Tuning a nanobody against a DUF6355 family protein

The target is a DUF6355 family natural product biosynthesis protein from Allokutzneria, and the sequence used here may be just one domain of it.

Target sequence: MRSSLKAAVTIATAVAAGAILTTTASAAPQSLSADLPYPCGHHTNNGSAYYGHCGPTDIRIRADYVSGGYTHYCVRANSNSFVGPTSVIRWSQYVDTNVSPQCHWLNPLR

The binder is a nanobody of 114 residues, and it starts as: QVQLQESGGGLVQAGGSLRLSCAASGSTSGINFMGWYRQAPGKQREFVAISDLEGGFYAGSVKGRFTISRDNAKNTVYLQMNSLEPEDTAVYYCNVYRGPTQYWGQGTQVTVSA

Modelled complex:
Amino acid sequence: MRSSLKAAVTIATAVAAGAILTTTASAAPQSLSADLPYPCGHHTNNGSAYYGHCGPTDIRIRADYVSGGYTHYCVRANSNSFVGPTSVIRWSQYVDTNVSPQCHWLNPLR
Amino acid sequence: QVQLQESGGGLVQAGGSLRLSCAASGSTSGINFMGWYRQAPGKQREFVAISDLEGGFYAGSVKGRFTISRDNAKNTVYLQMNSLEPEDTAVYYCNVYRGPTQYWGQGTQVTVSA
């Protein structure tokens, strides 16, 4: 199975210099989410699909169904939200900042 | 905590119909997925149908015969089962996702006689 996460967290492996430097990771969408250890973008764990939103504004995402078709959800800024079981949700992705009434709000995991 | 109460099971002749109901109570905010699984004797539990807030999704074996729907004001999901066949005989379980956490009902027996 190919990993096709569109908004996956980019983790840069830093070279240690002088034994004091630690591995640094720089991910553009994760600027304010350092205390919430979740990948940015669509990710899955134990049969559940999540969307990790690492940006500072509420957004609309599209969730694609395994069976075809899609729906929209609203996601809070700087949140990790359950999108649905992977048996139902194939993928999810950013659409825009045009929240409600066009999407249902997801409850973040916190 | 979410509590689930199923109803509507029973005995029906092949070709008949039944409507299952499952009412969710307790901490129901954040429930986006409500659905149905079934388990026949000696078999693994299998997916039947699931609904998000906008539409329903079905196993291939029930597509066209079963319809899932919701009454959001009552936090209740329904499964309309038409054209029932003896192979639909099983205990049907309500399943709800509140976030990634799943809750299950006690099950309701559906028996379809030839």
């Amino acid at each position: 199975m190919r990993s096709s996460l569109k908004a996956a967290v980019t983790i840069a492996t830093a070279v240690a210099a002088g034994a004091i430097l630690t591995t640094t990771a720089s991910a553009a969408p994760q600027s304010l989410s350092a205390d919430l250890p979740y990948p940015c973008g669509h990710h899955t764990n134990n049969g559940s699909a999540y969307y990790g939103h690492c940006g500072p504004t509420d957004i609309r995402i599209r969730a694609d169904y395994v069976s075809g078709g899609y729906t929209h959800y609203c996601v809070r800024a700087n949140s990790n939200s359950f999108v649905g079981p992977t048996s139902v949700i194939r993928w999810s992705q950013y659409v825009d900042t045009n929240v409600s009434p066009q999407c249902h709000w997801l409850n973040p995991l916190r | 905590q979410v509590q689930l109460q199923e109803s509507g099971g029973g005995l029906v002749q092949a070709g008949g119909s039944l409507r299952l109901s499952c009412a969710a109570s307790g901490s129901t905010s954040g429930i986006n997925f409500m659905g149905w699984y079934r388990q026949a004797p000696g078999k693994q539990r299998e997916f039947v149908a699931i609904s998000d807030l906008e539409g329903g999704f079905y196993a291939g074996s029930v597509k066209g015969r079963f319809t899932i729907s919701r009454d959001n004001a009552k936090n209740t999901v329904y499964l309309q089962m038409n054209s029932l066949e003896p192979e639909d005989t099983a205990v049907y379980y309500c399943n709800v996702y509140r976030g990634p956490t799943q809750y299950w009902g006690q099950g309701t027996q559906v028996t379809v006689s030839a």

The site is a patch of strands and loops, rich in aromatic residues. The target's strands supply Y50, Y65, Y73 and the stretch from F82 to P85, while its loops add V88, I89, H104, L106 and L109. Numbering runs sequentially along each chain and follows no antibody scheme. All structures and outcomes here come from computation, and none has been measured in an experiment.

In the starting model, the binder's F33 in CDR1 lies across target F82 to P85, V88 and I89. In CDR2, I50 and F57 meet target V88, D52 and F57 meet target Y65, and L53 and E54 reach target H104. In CDR3, Y97 rests against target F82 and P85, and P100 against target Y50, F82 and L109. Each step makes one or more replacements in the binder and is compared with the incumbent, the leading design at that point.

The first step is D52E+F57H+Y97W, and predicted affinity is higher. The longer acid at 52 moves its hydrogen bond from target Y65 to Y73. H57 keeps the phenylalanine's partners, target Y65 and V88, and W97 offers a larger ring to target F82 and P85. The binder also loses F33's contact with target V83 and E54's hydrogen bond to target H104. Extra reach or extra ring surface could explain the gain, but no one replacement can take the credit. All three are carried forward.

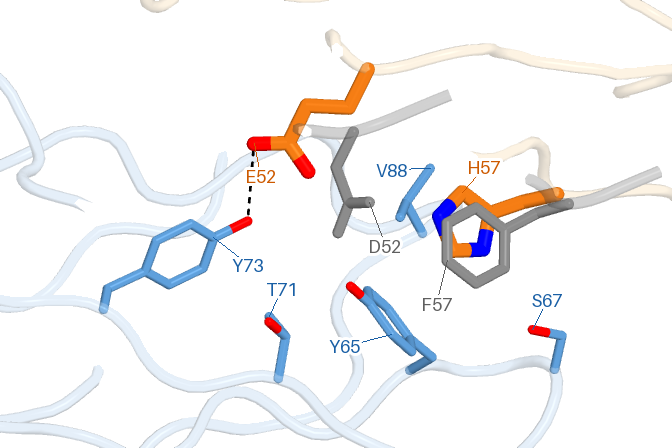
F57H and D52E near target Y65, Y73 and V88, with old side chains in gray, new ones in orange and target residues in blue. Only one of the repeated predictions is pictured each time, with dashes for its possible hydrogen bonds; the discussion ignores those that don't recur across predictions.

Next, F33W in CDR1 is predicted to strengthen binding. In the incumbent, the phenylalanine touches target F82, G84 and P85. Tryptophan keeps these, extends to V88 and I89, and forms a hydrogen bond to the backbone of target V83. The indole seems to suit this spot because it pairs a broad nonpolar face with an NH donor, which phenylalanine lacks. W33 joins the incumbent.

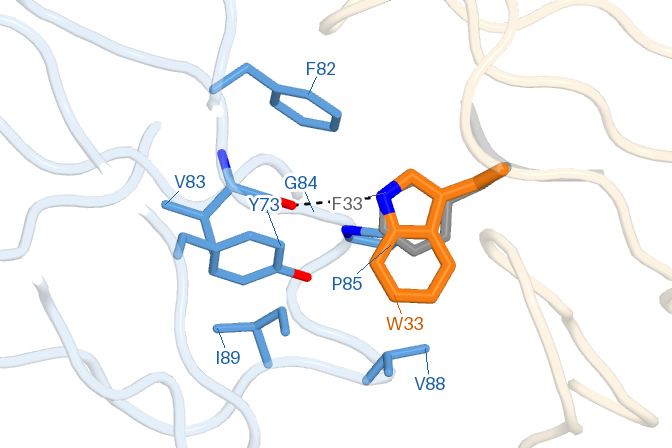
F33W beside target F82, V83, G84, P85, V88 and I89.

With W33Y+G99R+P100V, predicted affinity is much lower. The variant cannot be placed reliably on the target, so there are no new contacts to read. It gives up the indole at 33, puts a long charged side chain where CDR3's glycine only grazed target F82, and removes the proline that met target Y50, F82 and L109. Any of these could be responsible, and the incumbent stands.

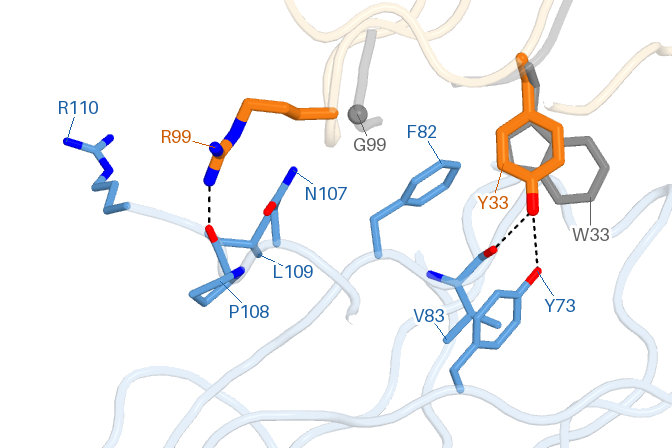
W33Y and G99R, shown with target F82, V83 and N107 to R110.

The CDR1 replacement N32D gives higher predicted affinity. Asparagine and aspartate are nearly the same shape, and both lie against target F82. The contacts do not explain the gain, though the added negative charge may play a part. D32 is kept.

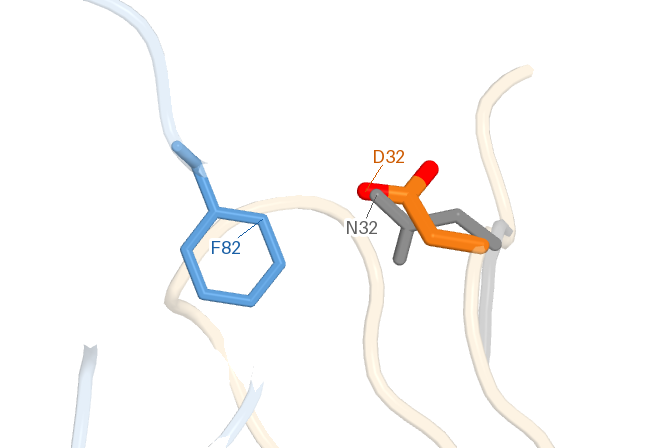
N32D next to target F82.

S29F+E52Q+G55L is predicted to strengthen binding. Position 29 in CDR1 makes no lasting contact before or after. Q52 keeps the glutamate's hydrogen bond and contact with target Y73, without the charge, and no longer touches target H104. L55 in CDR2 reaches target Y65, where glycine had no steady partner. Elsewhere, the binder's I31 settles against target Y73 and L106, while D32 leaves target F82 and framework Y37 loses a hydrogen bond to target S87. Better nonpolar cover of the two tyrosines is a plausible reason for the gain, although the replacements are not separated. This design becomes the incumbent.

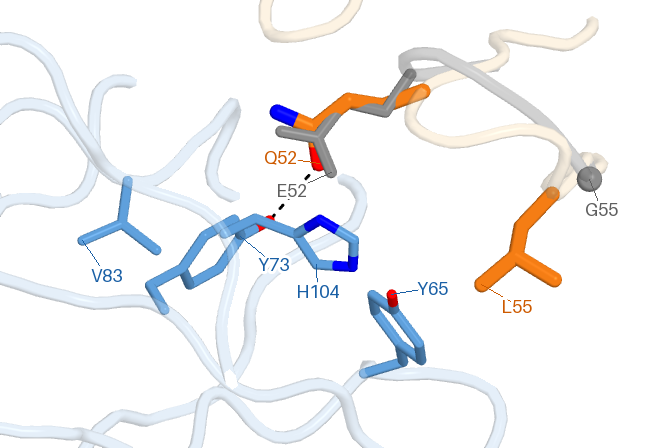
E52Q and G55L with target Y65, Y73, V83 and H104.

I50E, in CDR2, lowers predicted affinity sharply. The isoleucine only brushes target P85 and V88. The glutamate sits more firmly against V88, and the binder's framework F47 now touches that valine too. More contact need not help: a carboxylate beside a nonpolar side chain probably gives up water without finding a polar partner in return. I50 stays.

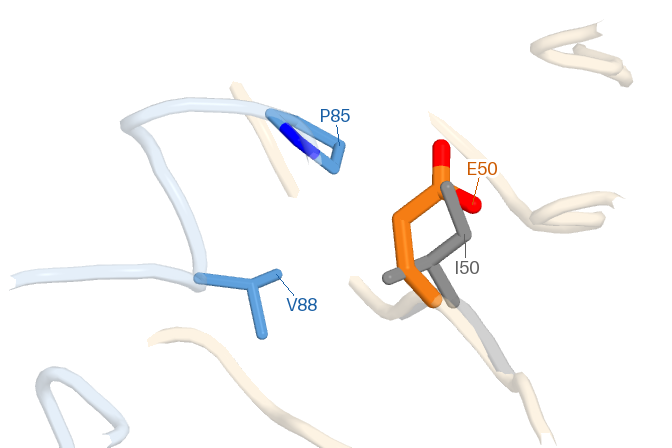
I50E beside target P85 and V88.

The combination L53H+H57W+G99F is predicted to weaken binding greatly, and it yields no trustworthy model of the complex. In the incumbent, L53 touches target Y73 and H104, H57 touches target Y65 and V88, and G99 has almost no contact. Added bulk at 57 or 99, or a more polar residue at 53, might be to blame, but the step cannot tell these apart. None is kept.

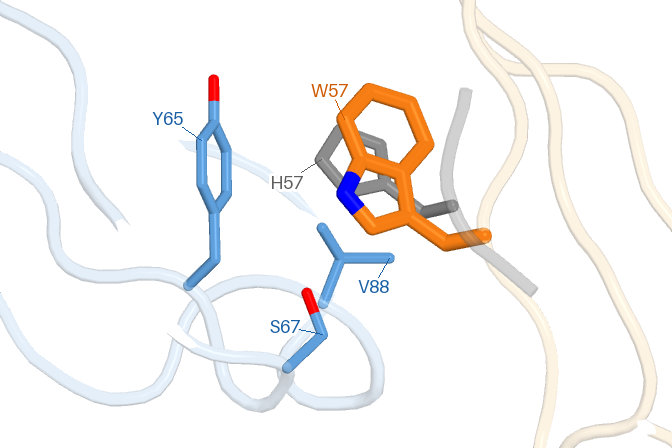
H57W near target Y65, S67 and V88.

Predicted affinity is also much lower for I31V+I50T+W97S, which shrinks three side chains. V31 loses the isoleucine's hold on target Y73 and L106 and only skims H104 and W105. T50 remains in slight contact with target V88, which the binder's F47 now meets as well. S97 still touches target F82 but misses P85. Lost nonpolar surface is a likely cause, though its share at each position is unknown. The incumbent is unchanged.

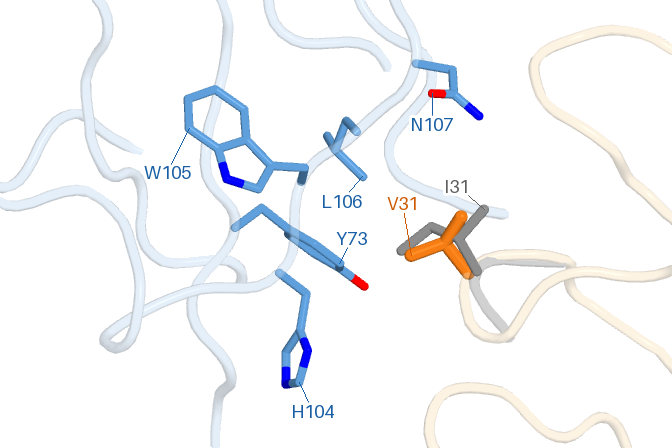
I31V with target Y73 and H104 to N107.

L55I leaves predicted affinity about the same. Isoleucine rests against target Y65 just as leucine does, which suggests that this contact is not sensitive to where the side chain branches. With nothing gained, the incumbent keeps L55.

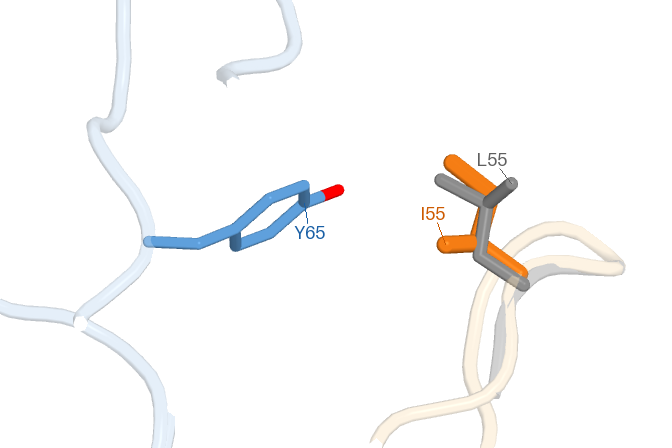
L55I next to target Y65.

L53I+G99Y+P100V is predicted to weaken binding substantially. Y99 makes new contacts with target N107, P108 and L109, including hydrogen bonds to the backbone of the last two. However, I53 keeps target H104 while losing Y73, V100 keeps target Y50 and F82 while losing L109, and the binder's I31 comes away from target Y73 and L106. The new bonds apparently do not make up for what is disturbed, and the variant is set aside.

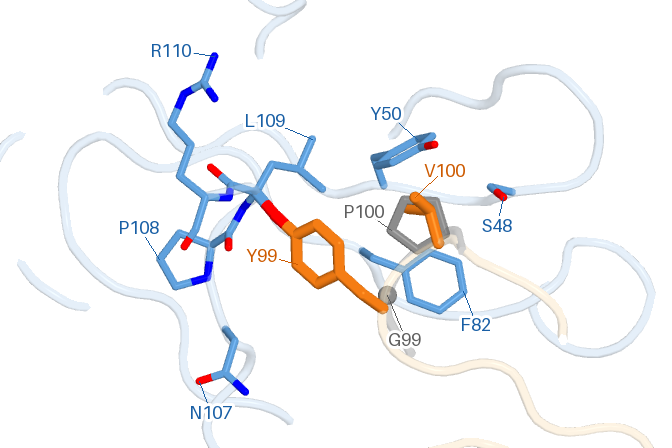
P100V and G99Y with target Y50, F82 and N107 to R110.

On its own, P100L gives much lower predicted affinity. Leucine still reaches target Y50 and L109 but loses F82. Proline's compact ring may fit among these three especially well, and its restricted backbone may help shape CDR3. That reading also fits the two variants carrying V100, although both have other replacements. P100 is retained.

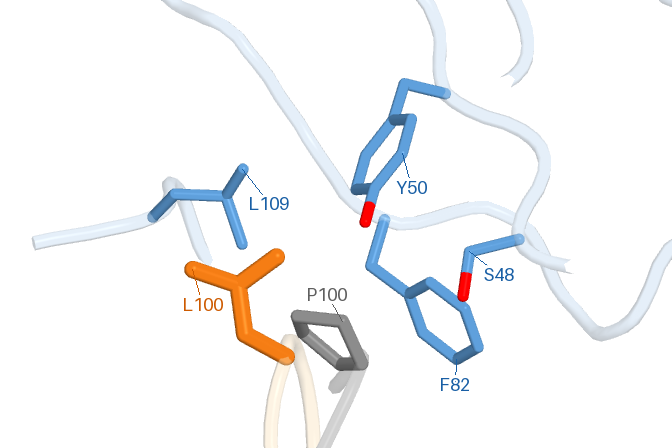
P100L among target S48, Y50, F82 and L109.

For L53E, the prediction is a large weakening of binding. Glutamate keeps the contact with target H104 and adds a hydrogen bond to it, but loses Y73, and the binder's I31 again parts from target Y73 and L106. Leucine seems to support a nonpolar cluster around Y73 that is worth more than the new bond. The incumbent keeps it.

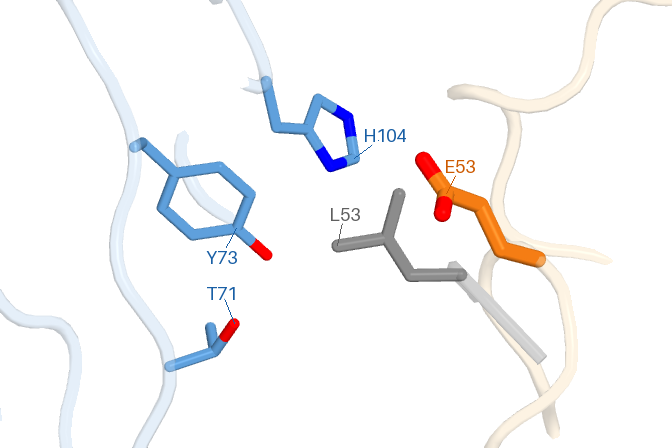
L53E near target T71, Y73 and H104.

W33F restores the starting residue, and predicted affinity falls steeply. Phenylalanine touches target F82, G84, P85 and V88, but it cannot bond to the V83 backbone and no longer reaches I89. The effect spreads: the binder's I31 loses target Y73 and L106, and Q52 no longer lies against Y73. Together with the earlier F33W step, this suggests that the tryptophan both binds locally and helps seat its neighbours. W33 stays.

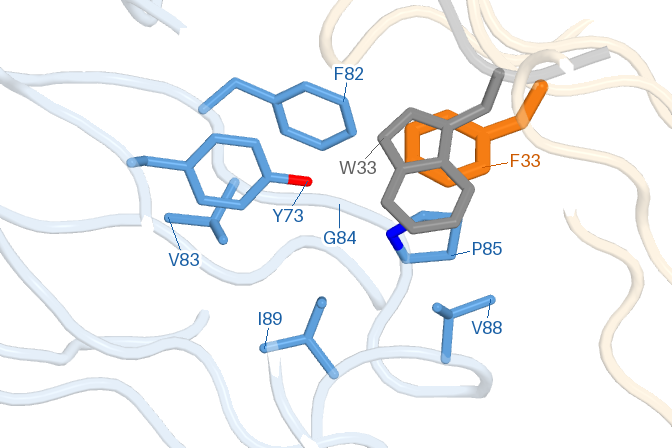
W33F beside target Y73, F82 to P85, V88 and I89.

With D32L+Q52N+R98A, predicted affinity is far lower. L32 gains a contact with target Y73, where the aspartate had no steady partner. The shorter N52 forms hydrogen bonds to target Y65 and Y73 but stops resting against Y73. Position 98 in CDR3 has no regular contact as either residue. The binder's E54 gains a hydrogen bond to target T71, while I31 loses target Y73 and L106. Added hydrogen bonds again accompany a loss, perhaps because the packing around Y73 is rearranged. These replacements are dropped.

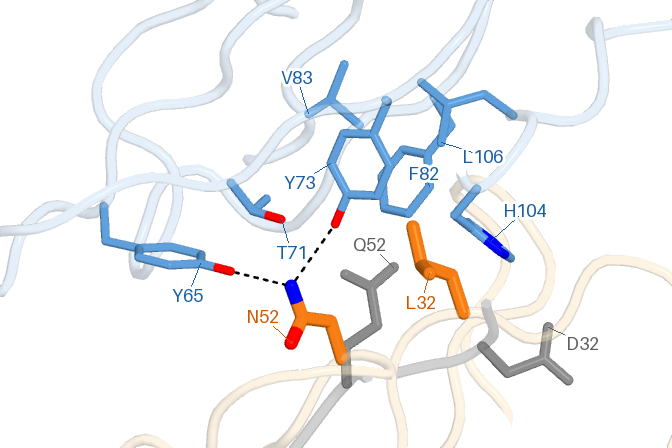
Q52N and D32L with target Y65, T71, Y73, F82 and L106.

I31L+W33I+L53I is predicted to weaken binding markedly. L31 leaves target Y73 and L106 and only grazes N107. I33 touches just target F82 and P85, without the bond to V83. I53 keeps target Y73 and H104 and adds T71. Elsewhere, the binder's I50 closes on target V88, and Q52 trades its packing against target Y73 for a hydrogen bond to the V83 backbone. Given the result for W33F, losing the indole is a likely contributor, though the other replacements may matter too. The incumbent holds.

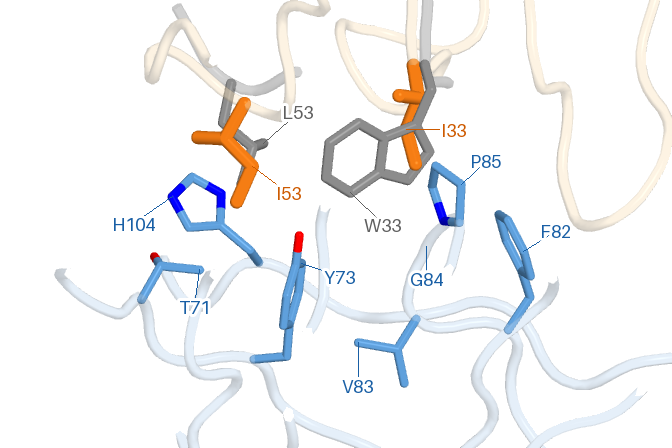
W33I and L53I with target T71, Y73, F82 to P85 and H104.

H57F makes essentially no difference to predicted affinity. Both rings lie against target Y65 and V88, so either seems adequate here. This hints that the first step's gain came from its other replacements, although the surrounding sequence has since changed. H57 remains.

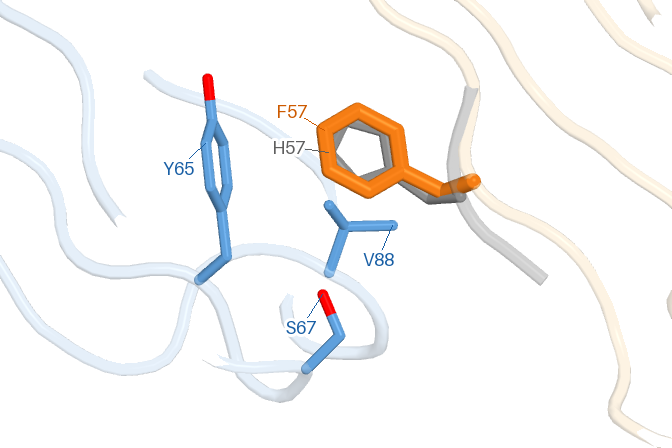
H57F near target Y65, S67 and V88.

The best design overall is the incumbent from the fifth step, which differs from the start by S29F+N32D+F33W+D52Q+G55L+F57H+Y97W. Its predicted affinity is much higher than the starting design's, and its interface is modelled with confidence.

Final sequence: QVQLQESGGGLVQAGGSLRLSCAASGSTFGIDWMGWYRQAPGKQREFVAISQLELGHYAGSVKGRFTISRDNAKNTVYLQMNSLEPEDTAVYYCNVWRGPTQYWGQGTQVTVSA

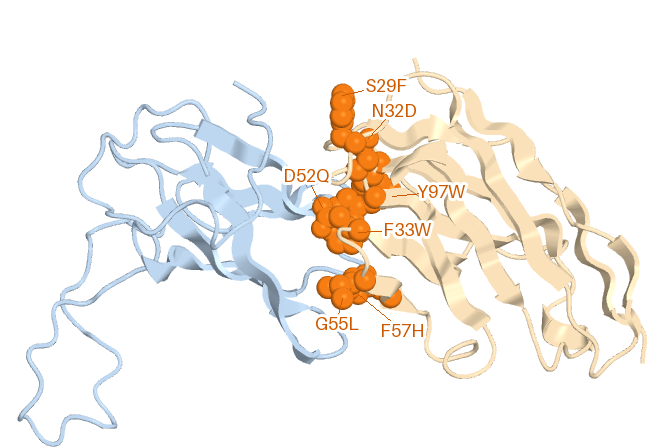
The whole final complex, with the target in pale blue, the binder in pale orange and the side chains that differ from the start as orange spheres.

Against this target, the predictions favor a largely nonpolar interface with a few well-placed hydrogen bonds. The clearest preferences are tryptophan at binder position 33, covering target G84, P85, V88 and I89 and bonding to the V83 backbone; proline at 100, among target Y50, F82 and L109; and leucine at 53, against target Y73 and H104. The binder's I31 and Q52 complete the cluster around target Y73, and W97 covers target F82 and P85, though these three are only tested in combinations. Near target Y65 there is more freedom, with leucine or isoleucine at 55 and histidine or phenylalanine at 57. Aspartate is favored over asparagine at 32, for reasons the contacts do not reveal.

The predictions argue against glutamate at binder positions 50 and 53, a smaller side chain at 33, and replacing the proline at 100. Large residues at 99 appear only in combinations that fare badly, so they deserve caution. A new hydrogen bond is not enough to justify a replacement: every variant that pulls the binder's I31 away from target Y73 and L106 has much lower predicted affinity, whatever it gains elsewhere.